A tryptophan sits on a helix of the target, a phosphopantetheine-binding protein from Actinomycetes, beside a patch of leucines and valines bordered by acidic residues. An 86-residue minibinder was designed against this surface, and a script then chose changes to it, each made on the running best. All structures and outcomes here are computed predictions, and none has been checked at the bench.

Target sequence: MEAYPVAGVSWERFAEVLEPYMSRLTGGISRQTELEAAGLDSLSLVELVVVIETEWDVELPLDALNWDTFATAGTLFDAVTGVVARAK

Starting binder: SKNEFRFGLIILLVLRIMNSSGEKVKRNLEGLEYVALALEPTEEALKFLEDMKKETLKEAKKKKPEEVYERLKEIFDKAIEKVKSN

Structure prediction before any mutation:
């Protein structure tokens, strides 16, 4: 039996991956958390994308790398989930 | 801001280009050109592009074939010219 393949993206794990980059957040991460307001900047965006791609073994396509995708934790989660599902 | 987001994308696309080969390089070069030309023409964007060009070409000279180096130079030169002309 292979060790836990990434069959999908759980919200709980996604939030854990996001947390180190939310330097201005004072509460927990929710789907409504606005990423830029919570501390995401140009450098941490690069780091976050690399970590997401490593965690779920995907490459985010250019059409997922847009302003609307990175508006909130929820929109990013939905985009990542969609990319992972299509990669299977 | 949209430019701050685009700066991040440009950095990401350069990293992908440096760490891949073949069709992935071609795809990400096309993406880089698109994002770089989408920058709003501010003094900050000009400074970012000039600094990024310098660092990108330095790394590409060490890691990439000459044709990739020349394409990167062309992309940054085009984006810089566009920002300067607006």
């Amino acid at each position: 039996m292979e060790a836990y393949p990434v069959a999908g993206v759980s919200w709980e794990r996604f939030a854990e991956v996001l947390e180190p980059y939310m330097s201005r957040l004072t509460g927990g991460i929710s789907r409504q958390t606005e990423l830029e307001a919570a501390g995401l900047d140009s450098l941490s965006l690069v780091e976050l994308v690399v970590v997401i791609e490593t965690e779920w073994d995907v490459e985010l396509p250019l059409d997922a790398l847009n302003w609307d995708t990175f508006a909130t934790a929820g929109t990013l989660f939905d985009a990542v989930t969609g990319v992972v599902a299509r990669a299977k | 801001s949209k430019n701050e987001f685009r700066f991040g994308l440009i950095i990401l696309l350069v990293l992908r280009i440096m760490n891949s080969s073949g069709e992935k390089v071609k795809r990400n070069l096309e993406g880089l050109e698109y994002v770089a030309l989408a920058l709003e023409p501010t003094e900050e964007a000009l400074k970012f592009l000039e600094d990024m060009k310098k660092e990108t070409l330095k790394e590409a000279k060490k890691k990439k074939p000459e044709e990739v180096y020349e394409r990167l130079k062309e992309i940054f030169d085009k984006a810089i010219e566009k920002v300067k002309s607006n």

In the starting model, the binder's first helix made most of the contact. Its Lys2 and Phe5 met that tryptophan, the target's Trp67, while its Leu9, Ile11 and Leu12 covered the hydrophobic patch and its Arg16 reached the acidic border.

## Round 1: Lys2Trp

If tested, Lys2Trp was expected to come out behind the running best. The binder's Lys2 had rested against the target's Trp67, and with tryptophan there, the binder could not be placed reliably. A slim, flexible side chain may fit beside that ring more easily than a second bulky ring.

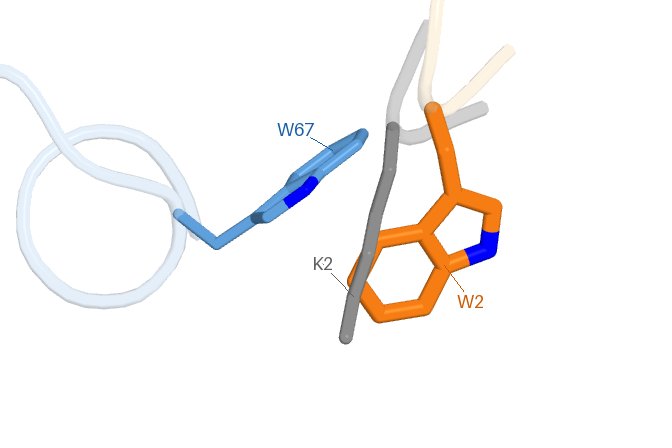
Lys2Trp beside the target's Trp67, with the old side chain gray, the new one orange and target residues blue. These views use one predicted model apiece and draw its polar contacts as dashes; only those that persist from model to model count as bonds in the text.

## Round 2: Glu4Asp

Judged against the running best, Glu4Asp gave weaker predicted binding. Glu4, on the binder's first helix, had leaned on the target's Ser42 and hydrogen-bonded to it, whereas the variant's position was uncertain. Aspartate keeps the charge but is one carbon shorter, so reach may have been the problem.

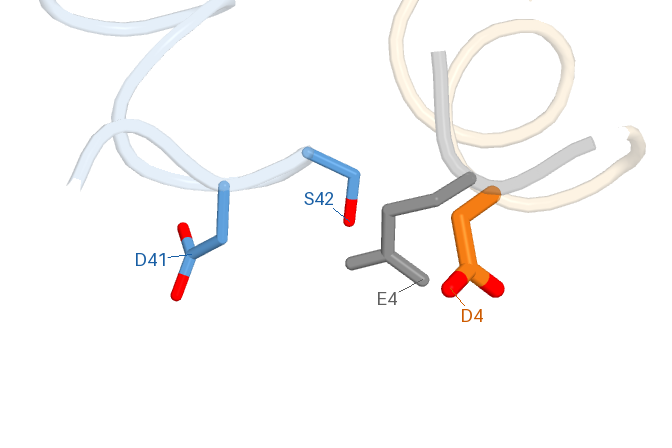
Glu4Asp with the target's Asp41 and Ser42.

## Round 3: Phe5Glu

Introducing Phe5Glu sharply decreased predicted affinity. The binder's Phe5 had nestled among the target's Leu45, Leu65, Asn66, Trp67 and Phe70, and no convincing complex formed without it. Burying a carboxylate in this largely nonpolar pocket would probably be costly.

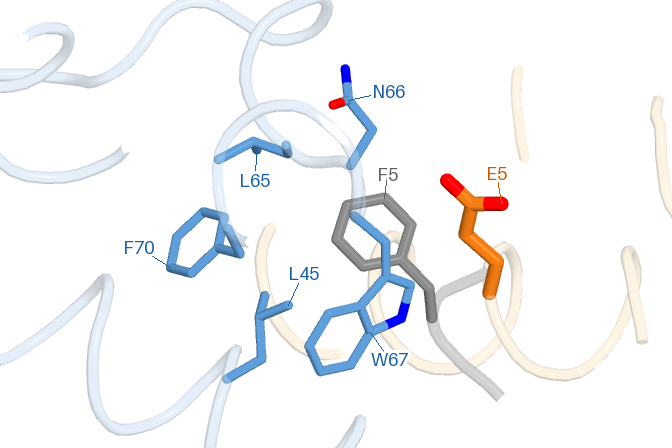
Phe5Glu with the target's Leu45, Leu65, Asn66, Trp67 and Phe70.

## Round 4: Phe5Lys

Phe5Lys was predicted to finish far behind the running best. A positive charge in the same pocket also left the binding arrangement unresolved. Since both charges fared badly, the likely need was for a large nonpolar side chain.

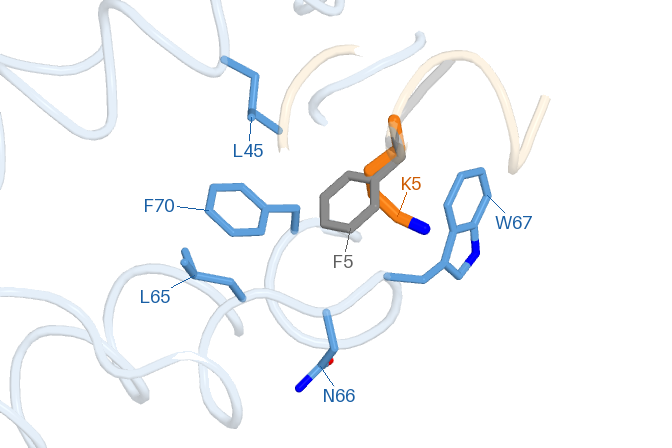
Phe5Lys laid onto the earlier pose, among the target's Leu45, Leu65, Asn66, Trp67 and Phe70.

## Round 5: Lys2Tyr + Leu12Met + Arg16Gly

Against the running best, Lys2Tyr + Leu12Met + Arg16Gly greatly diminished modelled binding. Besides Lys2's contact with the target's Trp67, the binder's Leu12 had touched Val46, Val49 and Leu65, and its Arg16 had formed salt bridges with Glu53 and Glu59. The variant had no dependable placement. Glycine cannot make those bridges, but the blame could not be pinned on one change.

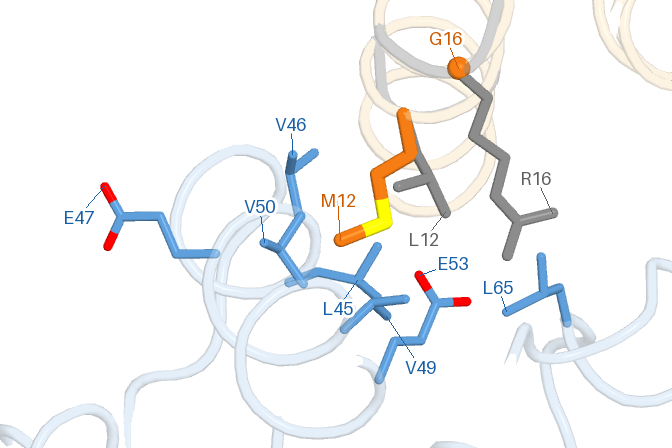
Leu12Met and Arg16Gly laid onto the earlier pose, near target residues including Val46, Val49, Glu53 and Leu65.

## Round 6: Leu13Tyr + Arg71Lys + Lys73Glu

Introducing Leu13Tyr + Arg71Lys + Lys73Glu increased predicted affinity, and all three were carried forward. On the binder's first helix, Leu13 had only grazed the target's Leu62, whereas the larger tyrosine settled against Leu65. Binder positions 71 and 73, on the fourth helix, made no lasting target contact before or after. Tyrosine was the likeliest contributor, though this round alone could not show it.

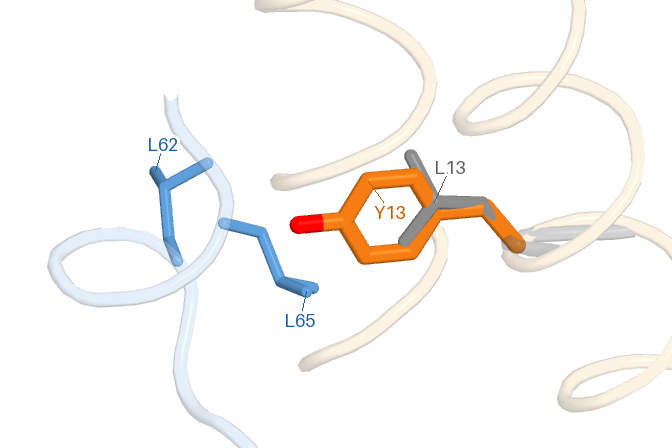
Leu13Tyr with the target's Leu62 and Leu65.

## Round 7: Lys2Pro + Lys24Met + Tyr34Leu

In a test, Lys2Pro + Lys24Met + Tyr34Leu would be expected to fall far behind the running best. In that design, the binder's Lys2 lay against the target's Trp67, while Lys24 and Tyr34, on its second helix, brushed the target's Glu59 and Leu62 respectively. The variant found no clear footing. Proline may have disturbed the start of the first helix, and methionine removed a charge near an acidic residue, but the effects were not separated.

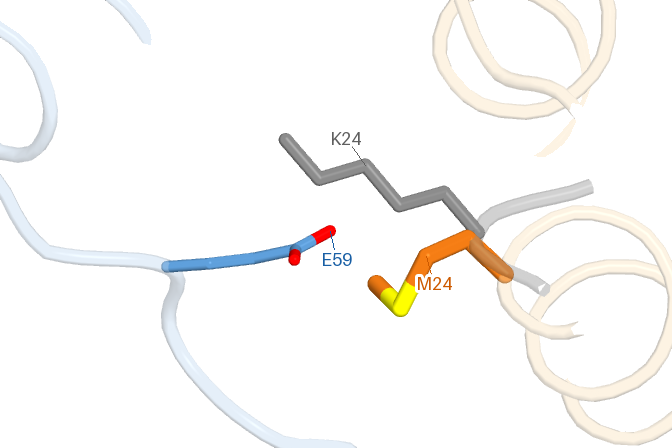
Lys24Met with the target's Glu59.

## Round 8: Tyr13Leu

Compared with the running best, Tyr13Leu weakened computed binding. The binder's contact from position 13 to the target's Leu65 disappeared, and leucine found no steady replacement. Because Lys71 and Glu73 stayed in the binder, this reversal isolated a benefit from the tyrosine, plausibly its longer reach.

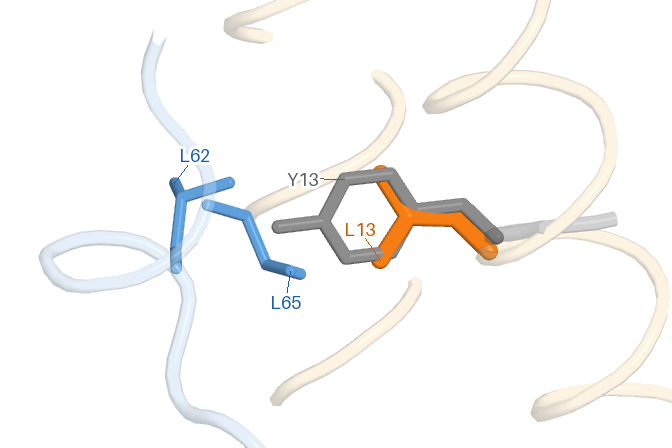
Tyr13Leu with the target's Leu62 and Leu65.

## Round 9: Gly8Arg + Leu12Lys + Tyr13Glu

Introducing Gly8Arg + Leu12Lys + Tyr13Glu cut predicted affinity steeply. The binder's Gly8 had sat just within reach of the target's Ser42, Leu45 and Val46, while its Leu12 and Tyr13 together covered Val49 and Leu65. No trustworthy complex emerged. Three charged side chains facing a mostly greasy surface, one where glycine had needed almost no room, were probably a poor match.

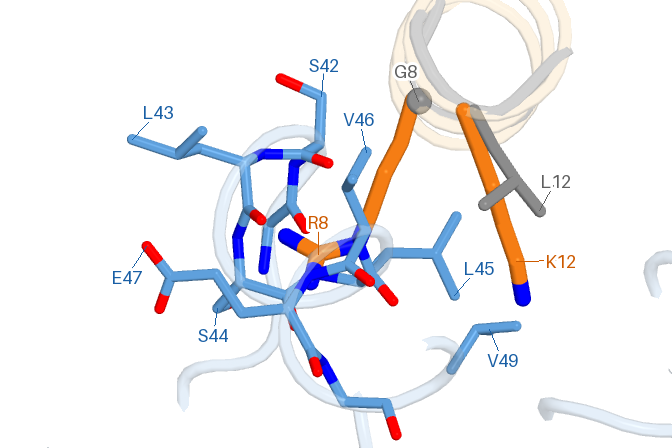
Leu12Lys and Gly8Arg laid onto the earlier pose, near target residues including Ser42, Leu45, Val46 and Val49.

## Round 10: Arg16Met

Arg16Met was predicted to trail the running best by a wide margin. The binder's Arg16 had paired with the target's Glu53 and Glu59 and hydrogen-bonded to the backbone of Leu60. With methionine, the docking became uncertain. Methionine is long but offers neither charge nor a side-chain hydrogen-bond donor, which suggests that arginine's polar tip mattered.

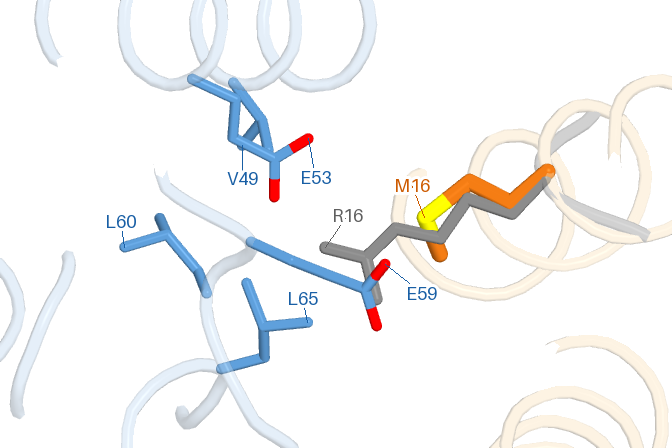
Arg16Met laid onto the earlier pose, near target residues including Glu53, Glu59 and Leu60.

## Round 11: Ile11Phe

Judged against the running best, Ile11Phe gave much poorer predicted binding. The binder's Ile11 had sat against the target's Val46, and the variant could not be positioned with confidence. Both side chains are hydrophobic, so the ring's size or shape was the likely trouble.

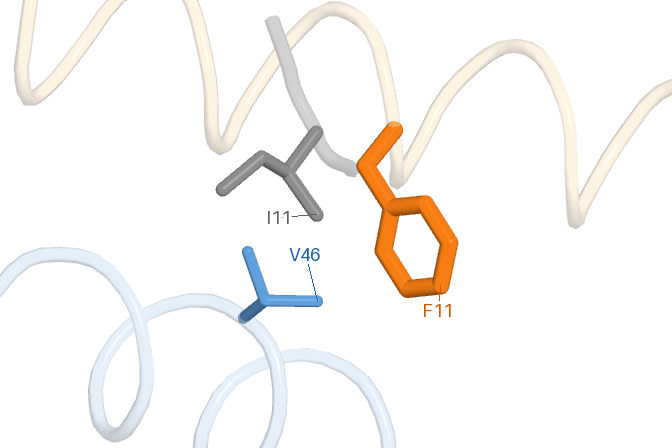
Ile11Phe with the target's Val46.

## Round 12: Ser21Thr

Introducing Ser21Thr raised predicted affinity, and the change was kept. Position 21 lay in a binder loop, where neither serine nor threonine held a steady contact with the target. The contacts did not explain this gain.

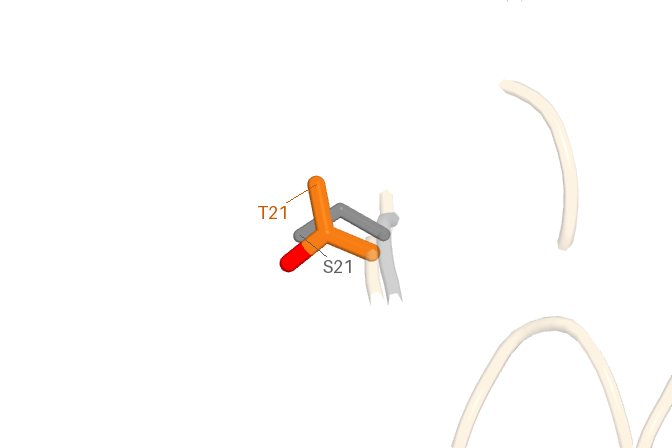
Ser21Thr, with no target residue close enough to be drawn.

## Round 13: Glu4Ala + Phe5Ser + Lys24Val

If tested, Glu4Ala + Phe5Ser + Lys24Val was expected to land far behind the running best. The binder gave up the side chains that had met the target's Ser42, filled the pocket by Trp67 and formed a salt bridge with Glu59, and its placement became unreliable. Given the earlier changes at position 5, losing the ring may have been enough.

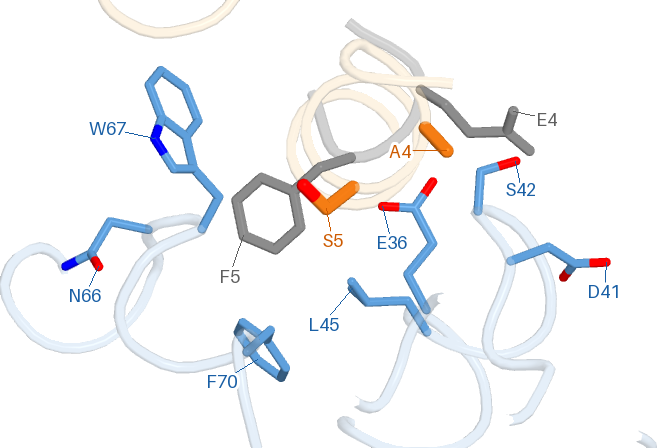
Phe5Ser and Glu4Ala near target residues including Ser42, Leu45, Trp67 and Phe70.

## Round 14: Asn28Ala

Relative to the running best, Asn28Ala greatly reduced modelled binding. Asn28, on the binder's second helix, had only skimmed the target's Glu59, and alanine made no stable contact. The target's Leu62 also swapped binder partners, losing Tyr34 and gaining Tyr13. That hinted at a shift in how the helices sat, but hardly explained so large a loss.

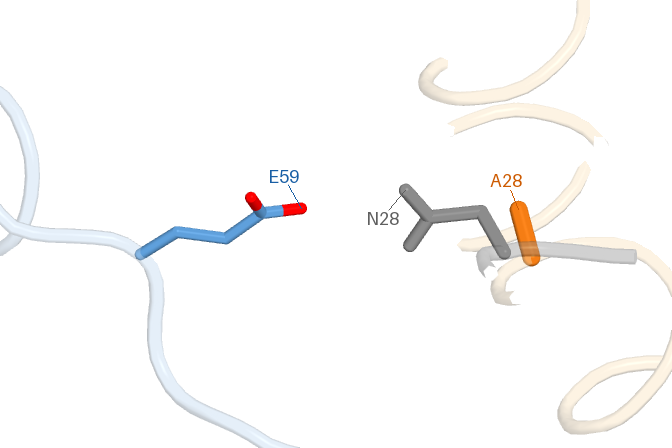
Asn28Ala with the target's Glu59.

## Round 15: Arg16Thr + Arg27His + Val35Ile

Introducing Arg16Thr + Arg27His + Val35Ile lowered predicted affinity severely. Both binder arginines had formed salt bridges with the target's Glu59, and Arg16 with Glu53 too, while the binder's Val35 had no regular target partner. The variant lacked a credible docked position. Losing Arg16 was the leading suspect, since replacing it alone had already been costly.

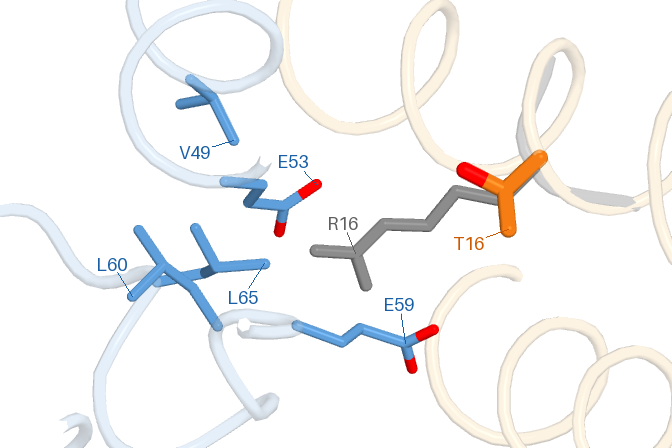
Arg16Thr laid onto the earlier pose, near target residues including Glu53, Glu59 and Leu60.

## Round 16: Glu4Arg + Leu15Met + Lys24Gly

Glu4Arg + Leu15Met + Lys24Gly was predicted to come out far behind the running best. The binder's Arg4 made a backbone hydrogen bond to the target's Ser42 but lacked glutamate's packing there. Its Met15 pressed against the target's Val46 and Val50, where leucine had scarcely reached Val46. Meanwhile, the binder lost Lys24's salt bridge to Glu59 and Phe5's contact with Leu65. The added packing apparently could not offset the losses.

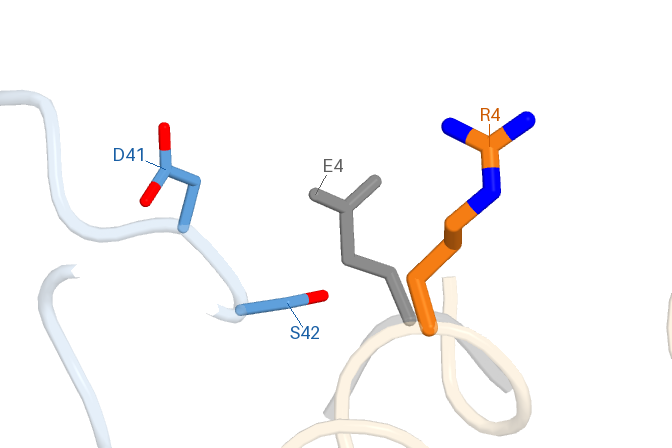
Glu4Arg with the target's Asp41 and Ser42.

## Round 17: Tyr13Gly

Set against the running best, Tyr13Gly gave far weaker computed binding. The binder lost the ring that had covered the target's Leu65, and no well-defined complex remained. Glycine also tends to destabilize helices, which may explain why this loss was larger than with leucine.

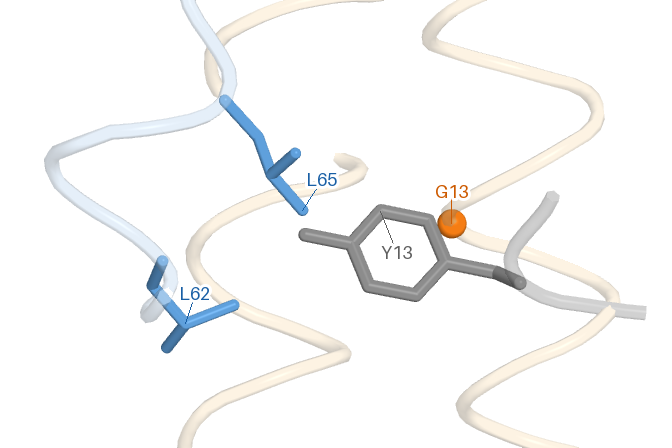
Tyr13Gly with the target's Leu62 and Leu65.

## Round 18: Leu9Val

Introducing Leu9Val increased predicted affinity, and the change was kept. Valine preserved the first helix's contact from position 9 to the target's Leu65. Elsewhere, the binder's Tyr13 gained packing against Leu62, while its Arg27 lost the salt bridge to Glu59. The smaller side chain may have let the hydrophobic surfaces fit more closely.

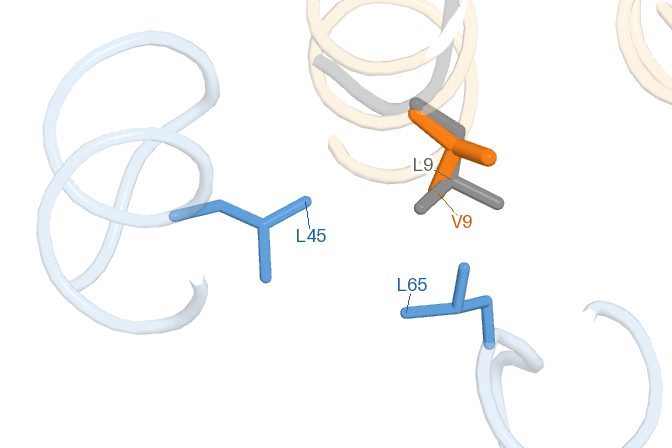
Leu9Val with the target's Leu45 and Leu65.

## The overall best

The best design carried Leu9Val + Leu13Tyr + Ser21Thr + Arg71Lys + Lys73Glu. It was predicted to bind far better than the starting binder, with a confidently modelled interface.

Final binder: SKNEFRFGVIILYVLRIMNSTGEKVKRNLEGLEYVALALEPTEEALKFLEDMKKETLKEAKKKKPEEVYEKLEEIFDKAIEKVKSN

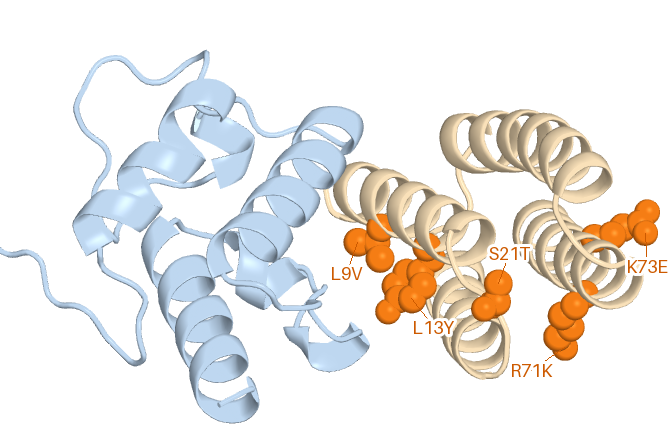
The whole final complex, with the target pale blue, the binder pale orange and side chains that differ from the start as orange spheres.

## What this target wants

The predictions favored a binder helix with a closely fitted hydrophobic face: phenylalanine at position 5 for the pocket beside the target's Trp67, and tyrosine at 13 over the target's Leu62 and Leu65. Between them, modest aliphatic side chains suited the surface, with valine preferred to leucine at 9 and isoleucine to phenylalanine at 11. The binder's Leu12 completed that face, though it was never changed alone.

At the edges, they favored glutamate at 4 for the target's Ser42, lysine at 2 alongside Trp67, and especially arginine at 16 for Glu53 and Glu59. The binder's Lys24 also paired with Glu59, although its contribution was not isolated. Its Thr21 and Asn28 were preferred for reasons the contacts left unclear.

The predictions argued against putting charge on the hydrophobic face, adding bulky rings at binder positions 2 or 11, shrinking the side chain at 13, or removing the positive charge at 16.